# Reshaping a nanobody against an allophanate hydrolase domain protein

The starting design was a 119-residue nanobody modelled against a helix and nearby loops of its target, an allophanate hydrolase C-terminal domain-containing protein. All structures and outcomes here are model predictions, untested by experiment.

Target sequence: MKELFVNGTLMRGLELHSNLSDAEFIGEFKTAPCYRLYSIDDIHPGMYEIASDETNGVSVAGEIYRMSDECWAKVESGEPPYLYCGPVKLDDGRTVDGILFPREKAEGIHKDISDLGDWRIYEASKA

Starting nanobody: QVQLVESGGGLVQAGGSLRLSCTASGRTSSIDFMAWFRQAPGKEREFLATVILIGDRRYYMDSVKGRFTISRDKGKNTVYLQMDSLKPEDTAVYYCTALAEHQDYKKYWGQGTQVTVSS

Structure prediction before any mutation:
């Protein structure tokens, strides 16, 4: 069984959530305040960890799911380009697998939504 | 399908208060969030506040933070916007929105309710 932190369209009530149909919802969580969050072509979020000497990080809201290896493979195969699974630090001190996006593909290219820190809030804010 | 109906708009003097309501009907169990926007004459729609129904989290834009409060009544599928310390620049049509999961992932919009703040 594997646990995954998701902060985008896989969350409850969002477009890709059905890919988690065989997963157990664990709860709502936030990352440690060491991430930046972008809107990638207004389609999905992109989150990356800031460098150790940087201080402009935020906590990003998300959800954790527990799933089988088969469900995990289904989720990974359905992710858009450049999104990948990697370690994510939570504000409670744990490190879990989560959905990340390369900094060089986001910074300076896409819309920085780190001040919102929450994909659902960003979705709510669009007209 | 979700239908949204706003109410509670009207004319109020500067410094006054109004409480807007938005009632959702239809497939309301699929709603992820509800939010308030406004549109003043000649301006684009402006996001004001949202409540994320799962987890009951709330967010406010700086322009209204401290003056406006979003709240909900789970039993009535209703969200409210309490507007205090109103200013003439708050004059606008106020819209309720909701995002419902699955099928269309479109925002649903109410018809709007007019708020006019006299100086």
């Amino acid at each position: 069984m594997k646990e995954l932190f998701v902060n985008g369209t896989l969350m409850r009530g969002l477009e890709l959530h059905s890919n988690l149909s065989d997963a157990e919802f664990i709860g709502e969580f936030k990352t440690a305040p060491c991430y930046r969050l972008y809107s990638i072509d207004d389609i999905h979020p992109g989150m990356y960890e800031i460098a150790s000497d940087e201080t402009n990080g935020v906590s990003v809201a998300g959800e954790i799911y527990r799933m089988s290896d088969e469900c995990w493979a289904k989720v990974e195969s359905g992710e858009p380009p450049y999104l990948y699974c990697g370690p994510v630090k939570l504000d409670d001190g744990r490190t879990v697998d989560g959905i990340l996006f390369p900094r060089e593909k986001a910074e300076g290219i896409h819309k920085d939504i780190s001040d919102l820190g929450d994909w659902r809030i960003y979705e709510a804010s669009k007209a | 399908q979700v239908q949204l109906v706003e109410s509670g708009g009207g004319l109020v003097q500067a410094g006054g208060s109004l409480r807007l309501s938005c009632t959702a009907s239809g497939r309301t169990s699929s709603i992820d969030f509800m939010a308030w926007f406004r549109q003043a004459p000649g301006k684009e729609r402006e996001f004001l506040a949202t409540v994320i129904l799962i987890g009951d989290r709330r967010y406010y834009m700086d322009s209204v933070k401290g003056r406006f409060t979003i709240s909900r009544d789970k039993g009535k599928n209703t969200v409210y916007l309490q507007m205090d310390s109103l200013k003439p620049e708050d004059t606008a049509v106020y819209y309720c929105t909701a995002l419902a999961e699955h099928q269309d992932y479109k925002k649903y919009w109410g018809q709007g309710t007019q708020v006019t703040v006299s100086s």

Residues are numbered sequentially along each chain, without an antibody numbering scheme.

The binder's Phe33, Phe47 and Thr50 gathered around Ala124 in the target's C-terminal helix, while framework residues Phe37 and Trp109 covered the tail beyond. In CDR2, Ile52 met target Arg120, and Tyr59 lay against target Leu116 and Ile121. CDR3 reached the target loop spanning Gly13 to Glu15. This design was the first template, the running best from which each mutant was made.

## 1. Positions 54, 55, 101 and 107

Valine in place of Ile54, asparagine in place of Gly55, valine in place of Glu101 and arginine in place of Lys107 yielded a binder predicted to grip more firmly than the template.

Asn55 hydrogen-bonded to target Glu28, which glycine had only grazed, and Val101 touched target Leu14 where glutamate had met Gly13. Val54 stayed against target Arg12, and Arg107 kept lysine's bonds to the target backbone. The new hydrogen bond and nonpolar contact may have helped, though no change was isolated. All four were carried forward.

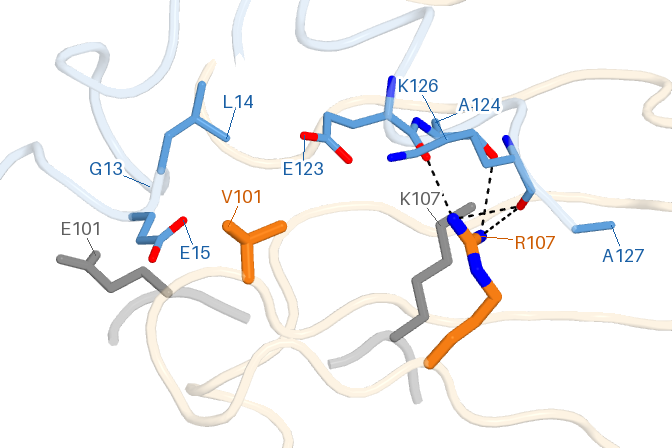
Arginine for Lys107 and valine for Glu101 near target Leu14, Glu123 and Lys126, with old side chains gray, new ones orange and target residues blue. Throughout, dashed lines are the polar contacts of just the one model drawn; the text counts only contacts that most of the models share.

## 2. Position 32

According to the prediction, the mutant with glutamate in place of Asp32 bound about as well as the template. The longer acid traded contact with target Gly13 for a salt bridge to Arg120, apparently an even exchange. Asp32 stayed.

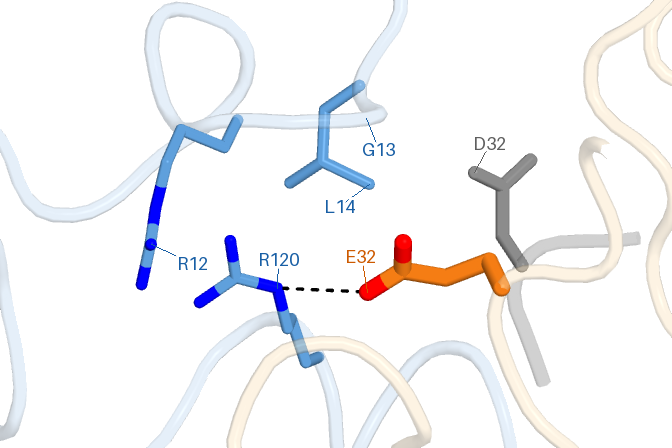
Glutamate for Asp32 near target Gly13 and Arg120.

## 3. Position 33

With tryptophan in place of Phe33, predicted affinity decreased relative to the template. The larger ring kept target Glu123 and Ala124 but lost Leu14 and Arg120. The binder's Ile52, Leu99 and Val101 also lost contacts, suggesting that the bulk disturbed the surrounding fit. Phe33 remained.

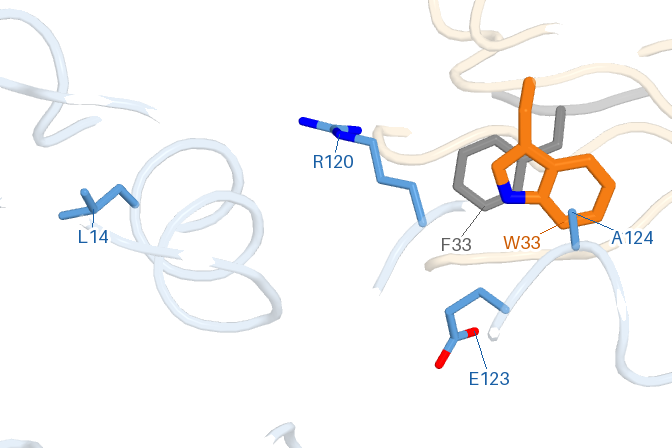
Tryptophan for Phe33 among target Leu14, Arg120, Glu123 and Ala124.

## 4. Position 32

Asparagine in place of Asp32 gave a firmer modelled grip than the template's. Aspartate had simply rested against target Gly13, whereas asparagine hydrogen-bonded to its backbone. An amide can donate a hydrogen bond that a carboxylate cannot, which may explain the gain. Asn32 joined the template.

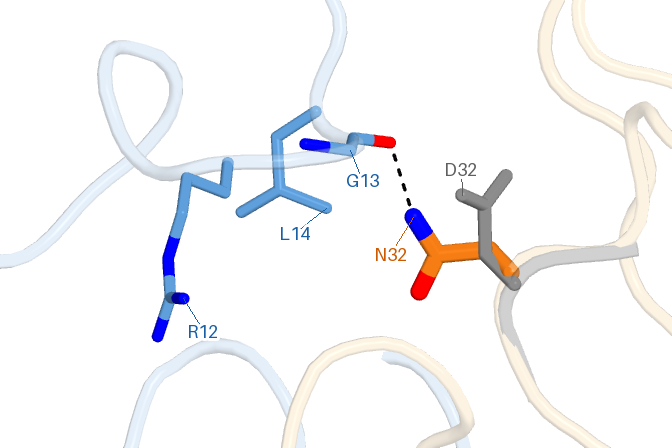
Asparagine for Asp32 beside target Arg12, Gly13 and Leu14.

## 5. Positions 52, 55, 57 and 107

A mutant with aspartate in place of both Ile52 and Asn55, tyrosine in place of Arg57 and glutamate in place of Arg107 was predicted to bind far worse than the template.

No reliable bound arrangement emerged. In the template, Ile52 had touched target Arg120 and Ile121, Asn55 had bonded to target Glu28, and Arg107 to the backbone of target Glu123 and Lys126. The new acids plausibly sacrificed packing and repelled those glutamates. The set was dropped.

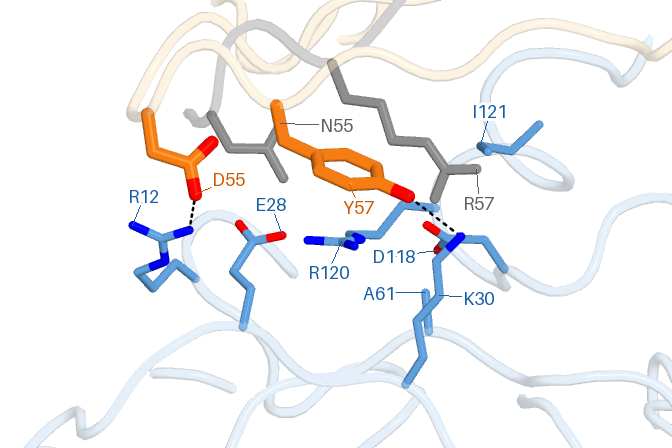
Tyrosine for Arg57 and aspartate for Asn55, with target Glu28, Lys30, Asp118 and Ile121.

## 6. Positions 53 and 57

With phenylalanine in place of Leu53 and tyrosine in place of Arg57, computed affinity rose above the template's.

Arg57 had formed a salt bridge with target Asp118 but sat near the target's positive Lys30. Tyrosine exchanged that mixed electrostatic setting for packing against target Ile121. Elsewhere, binder Arg107 gained a salt bridge to target Glu123. Position 53 made no lasting target contact before or after, though it could have contributed indirectly. Both changes were kept, and the result pointed to the acids as mutant 5's likely problem.

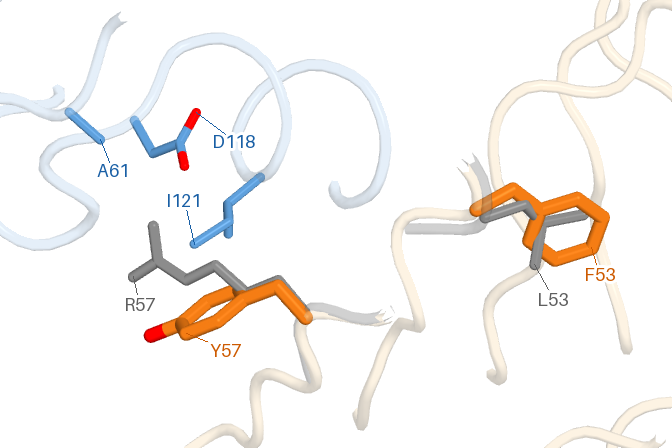
Tyrosine for Arg57 and phenylalanine for Leu53, with target Ala61, Asp118 and Ile121.

## 7. Position 59

Glutamine in place of Tyr59 produced a binder expected to grip far less firmly than the template. The ring had covered target Leu116 and Ile121, and without it the binder could not be placed with confidence. A polar amide was probably a poor match for this hydrophobic patch. Tyr59 stayed.

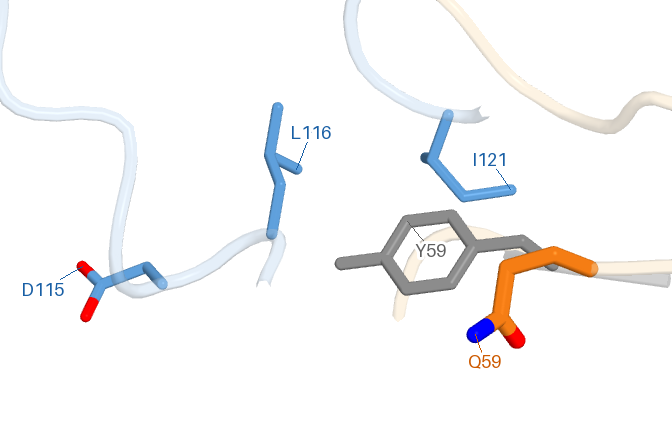
Glutamine for Tyr59, with target Asp115, Leu116 and Ile121.

## 8. Positions 32, 33, 50 and 105

In the prediction, the mutant with threonine in place of Asn32, valine in place of both Phe33 and Tyr105, and isoleucine in place of Thr50 bound far worse than the template.

There was no trustworthy complex to inspect. Phe33 and Thr50 had flanked target Ala124, while Tyr105 had touched target Glu15 and bonded to Glu123. Losing two rings may have hollowed out the interface, but no single change could be blamed. The template stood.

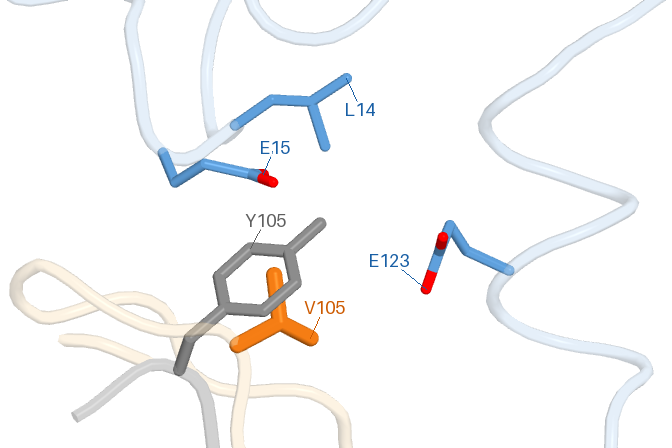
Valine for Tyr105, with target Leu14, Glu15 and Glu123.

## 9. Position 107

With lysine in place of Arg107, predicted affinity held at about the template's level. Lysine gave up the salt bridge to target Glu123 but bonded to the backbone of Glu123, Ala124 and Lys126. Either positive side chain seemed to suit this helix end, where backbone carbonyls are typically exposed. Arg107 remained.

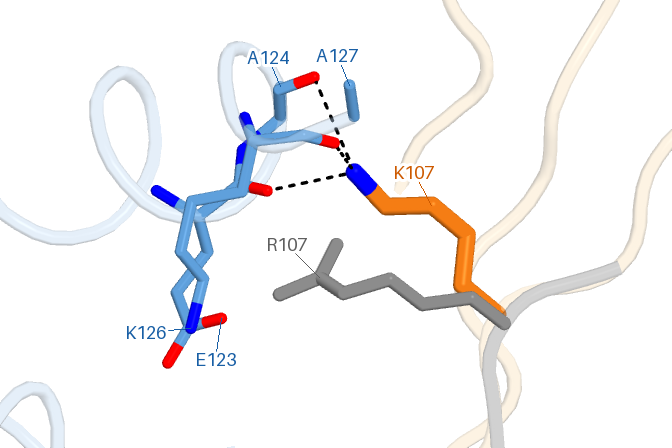
Lysine for Arg107 near target Glu123, Ala124 and Lys126.

## 10. Positions 54, 59, 105 and 107

Threonine in place of Val54, phenylalanine in place of Tyr59, asparagine in place of Tyr105 and lysine in place of Arg107 yielded a binder predicted to grip about as firmly as the template.

Thr54 still met target Arg12, and Lys107 again bonded to the target backbone. Phe59 preserved the packing on target Leu116 and Ile121, suggesting that the ring mattered more than its hydroxyl. Asn105 lost the bond to target Glu123 and only brushed Glu15, a cost that was either small or offset. None of these changes was kept.

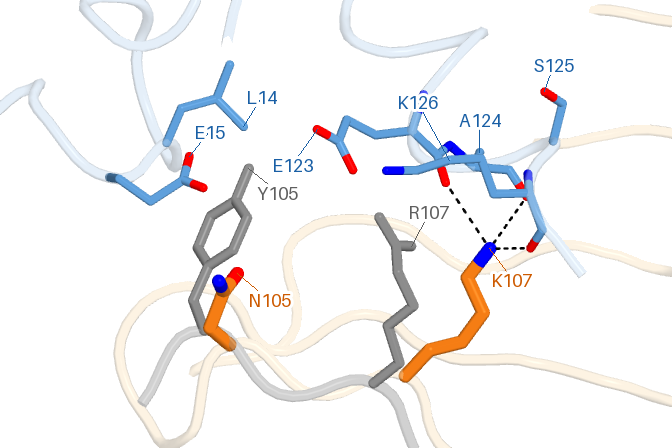
Lysine for Arg107 and asparagine for Tyr105, with target Glu15, Glu123 and Lys126.

## 11. Positions 50 and 55

The mutant with alanine in place of Thr50 and glycine in place of Asn55 was computed to bind worse than the template. Ala50 scarcely reached target Ala124, and Gly55 lost the hydrogen bond to target Glu28. Binder Arg107 also lost its salt bridge. Either shortened side chain could have been responsible, and both were discarded.

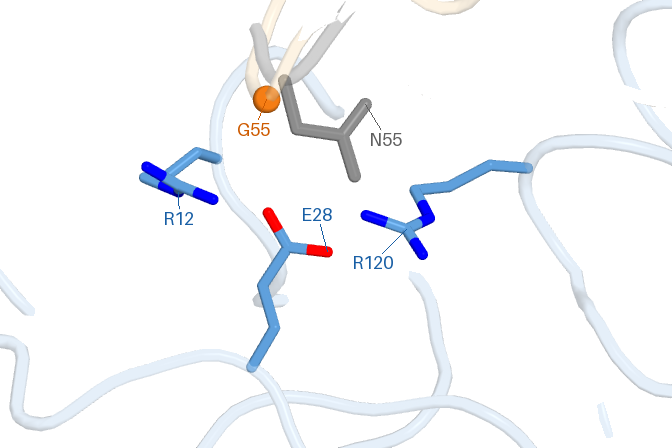
Glycine for Asn55 near target Arg12 and Glu28.

## 12. Position 35

With tyrosine in place of Ala35, expected affinity fell far below the template's. Alanine had sat just at the edge of contact with target Ala124, so there was probably no room for a ring, although no dependable structure emerged to confirm a clash. Ala35 stayed.

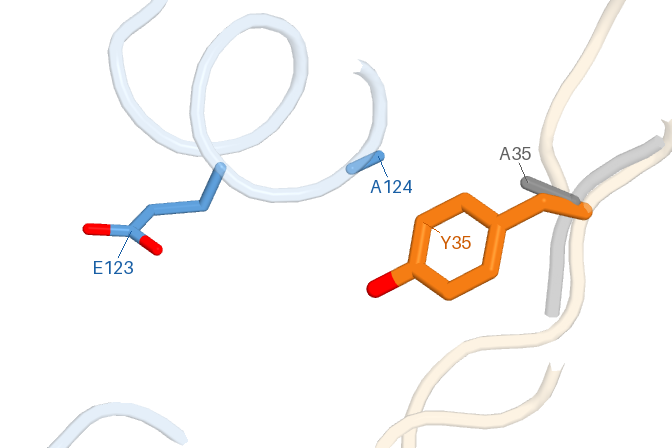
Tyrosine for Ala35, with target Glu123 and Ala124.

## 13. Position 32

Threonine in place of Asn32 made a binder predicted to hold the target more firmly than the template did. Both residues touched target Gly13 and bonded to its backbone, so the local contacts did not explain the gain. A subtle shift may have helped, since binder Ile52 picked up target Ile121 and binder Tyr105 picked up target Leu14. Thr32 was carried forward, despite having been part of mutant 8's poor result.

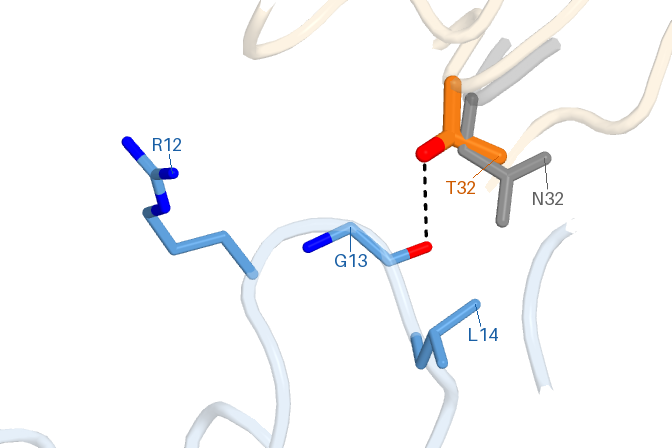
Threonine for Asn32 beside target Arg12, Gly13 and Leu14.

## 14. Position 59

According to the prediction, the mutant with arginine in place of Tyr59 bound worse than the template. Arginine still touched target Ile121 and added bonds to the backbone of Asp115 and Leu116, but these apparently did not repay the lost ring packing on Leu16's helical counterpart, Leu116. Tyr59 was retained.

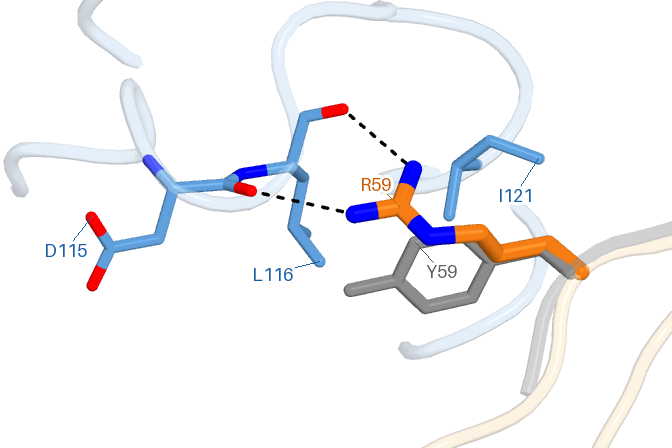
Arginine for Tyr59 near target Asp115, Leu116 and Ile121.

## 15. Positions 102 and 103

With tyrosine in place of His102 and lysine in place of Gln103, modelled affinity stayed about level with the template's. Neither CDR3 position engaged the target steadily before or after, which probably explains the indifference. The template was unchanged.

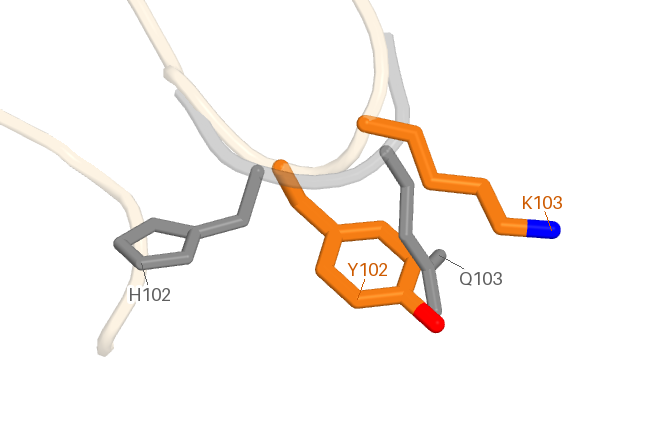
Tyrosine for His102 and lysine for Gln103, with no target residue close enough to draw.

## What this target wants

Mutant 13 was the best design, with a confidently modelled interface and far better predicted binding than the start. It carried Thr32, Phe53, Val54, Asn55, Tyr57, Val101 and Arg107.

Final nanobody: QVQLVESGGGLVQAGGSLRLSCTASGRTSSITFMAWFRQAPGKEREFLATVIFVNDYRYYMDSVKGRFTISRDKGKNTVYLQMDSLKPEDTAVYYCTALAVHQDYKRYWGQGTQVTVSS

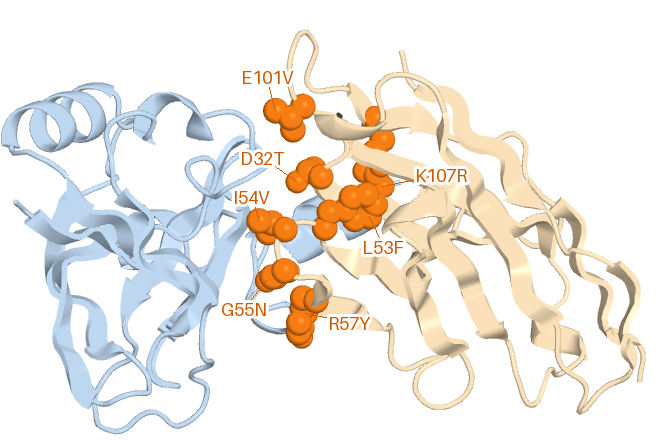
The final complex, with the target pale blue, the binder pale orange and side chains that differ from the start as orange spheres.

The predictions favored close, largely nonpolar packing along the target's C-terminal helix. The binder's Phe33, Phe47 and Thr50 surrounded target Ala124, with a small residue at 35, while binder Phe37 and Trp109 covered the tail. Target Leu116 and Ile121 suited an aromatic ring at binder position 59, with Ile52 and Tyr57 adding cover on the latter.

Around that core, the favored binders had a neutral hydrogen-bonding residue at 32, preferably threonine, for the backbone of target Gly13. They also had asparagine at 55 for target Glu28, though this was never varied alone, and arginine or lysine at 107 for the helix end.

The predictions argued against extra bulk at 33 or 35 and against glutamine or arginine at 59. On the weaker evidence of grouped changes, they also discouraged acids at 52, 55 and 107, and trimming 50 and 55 together.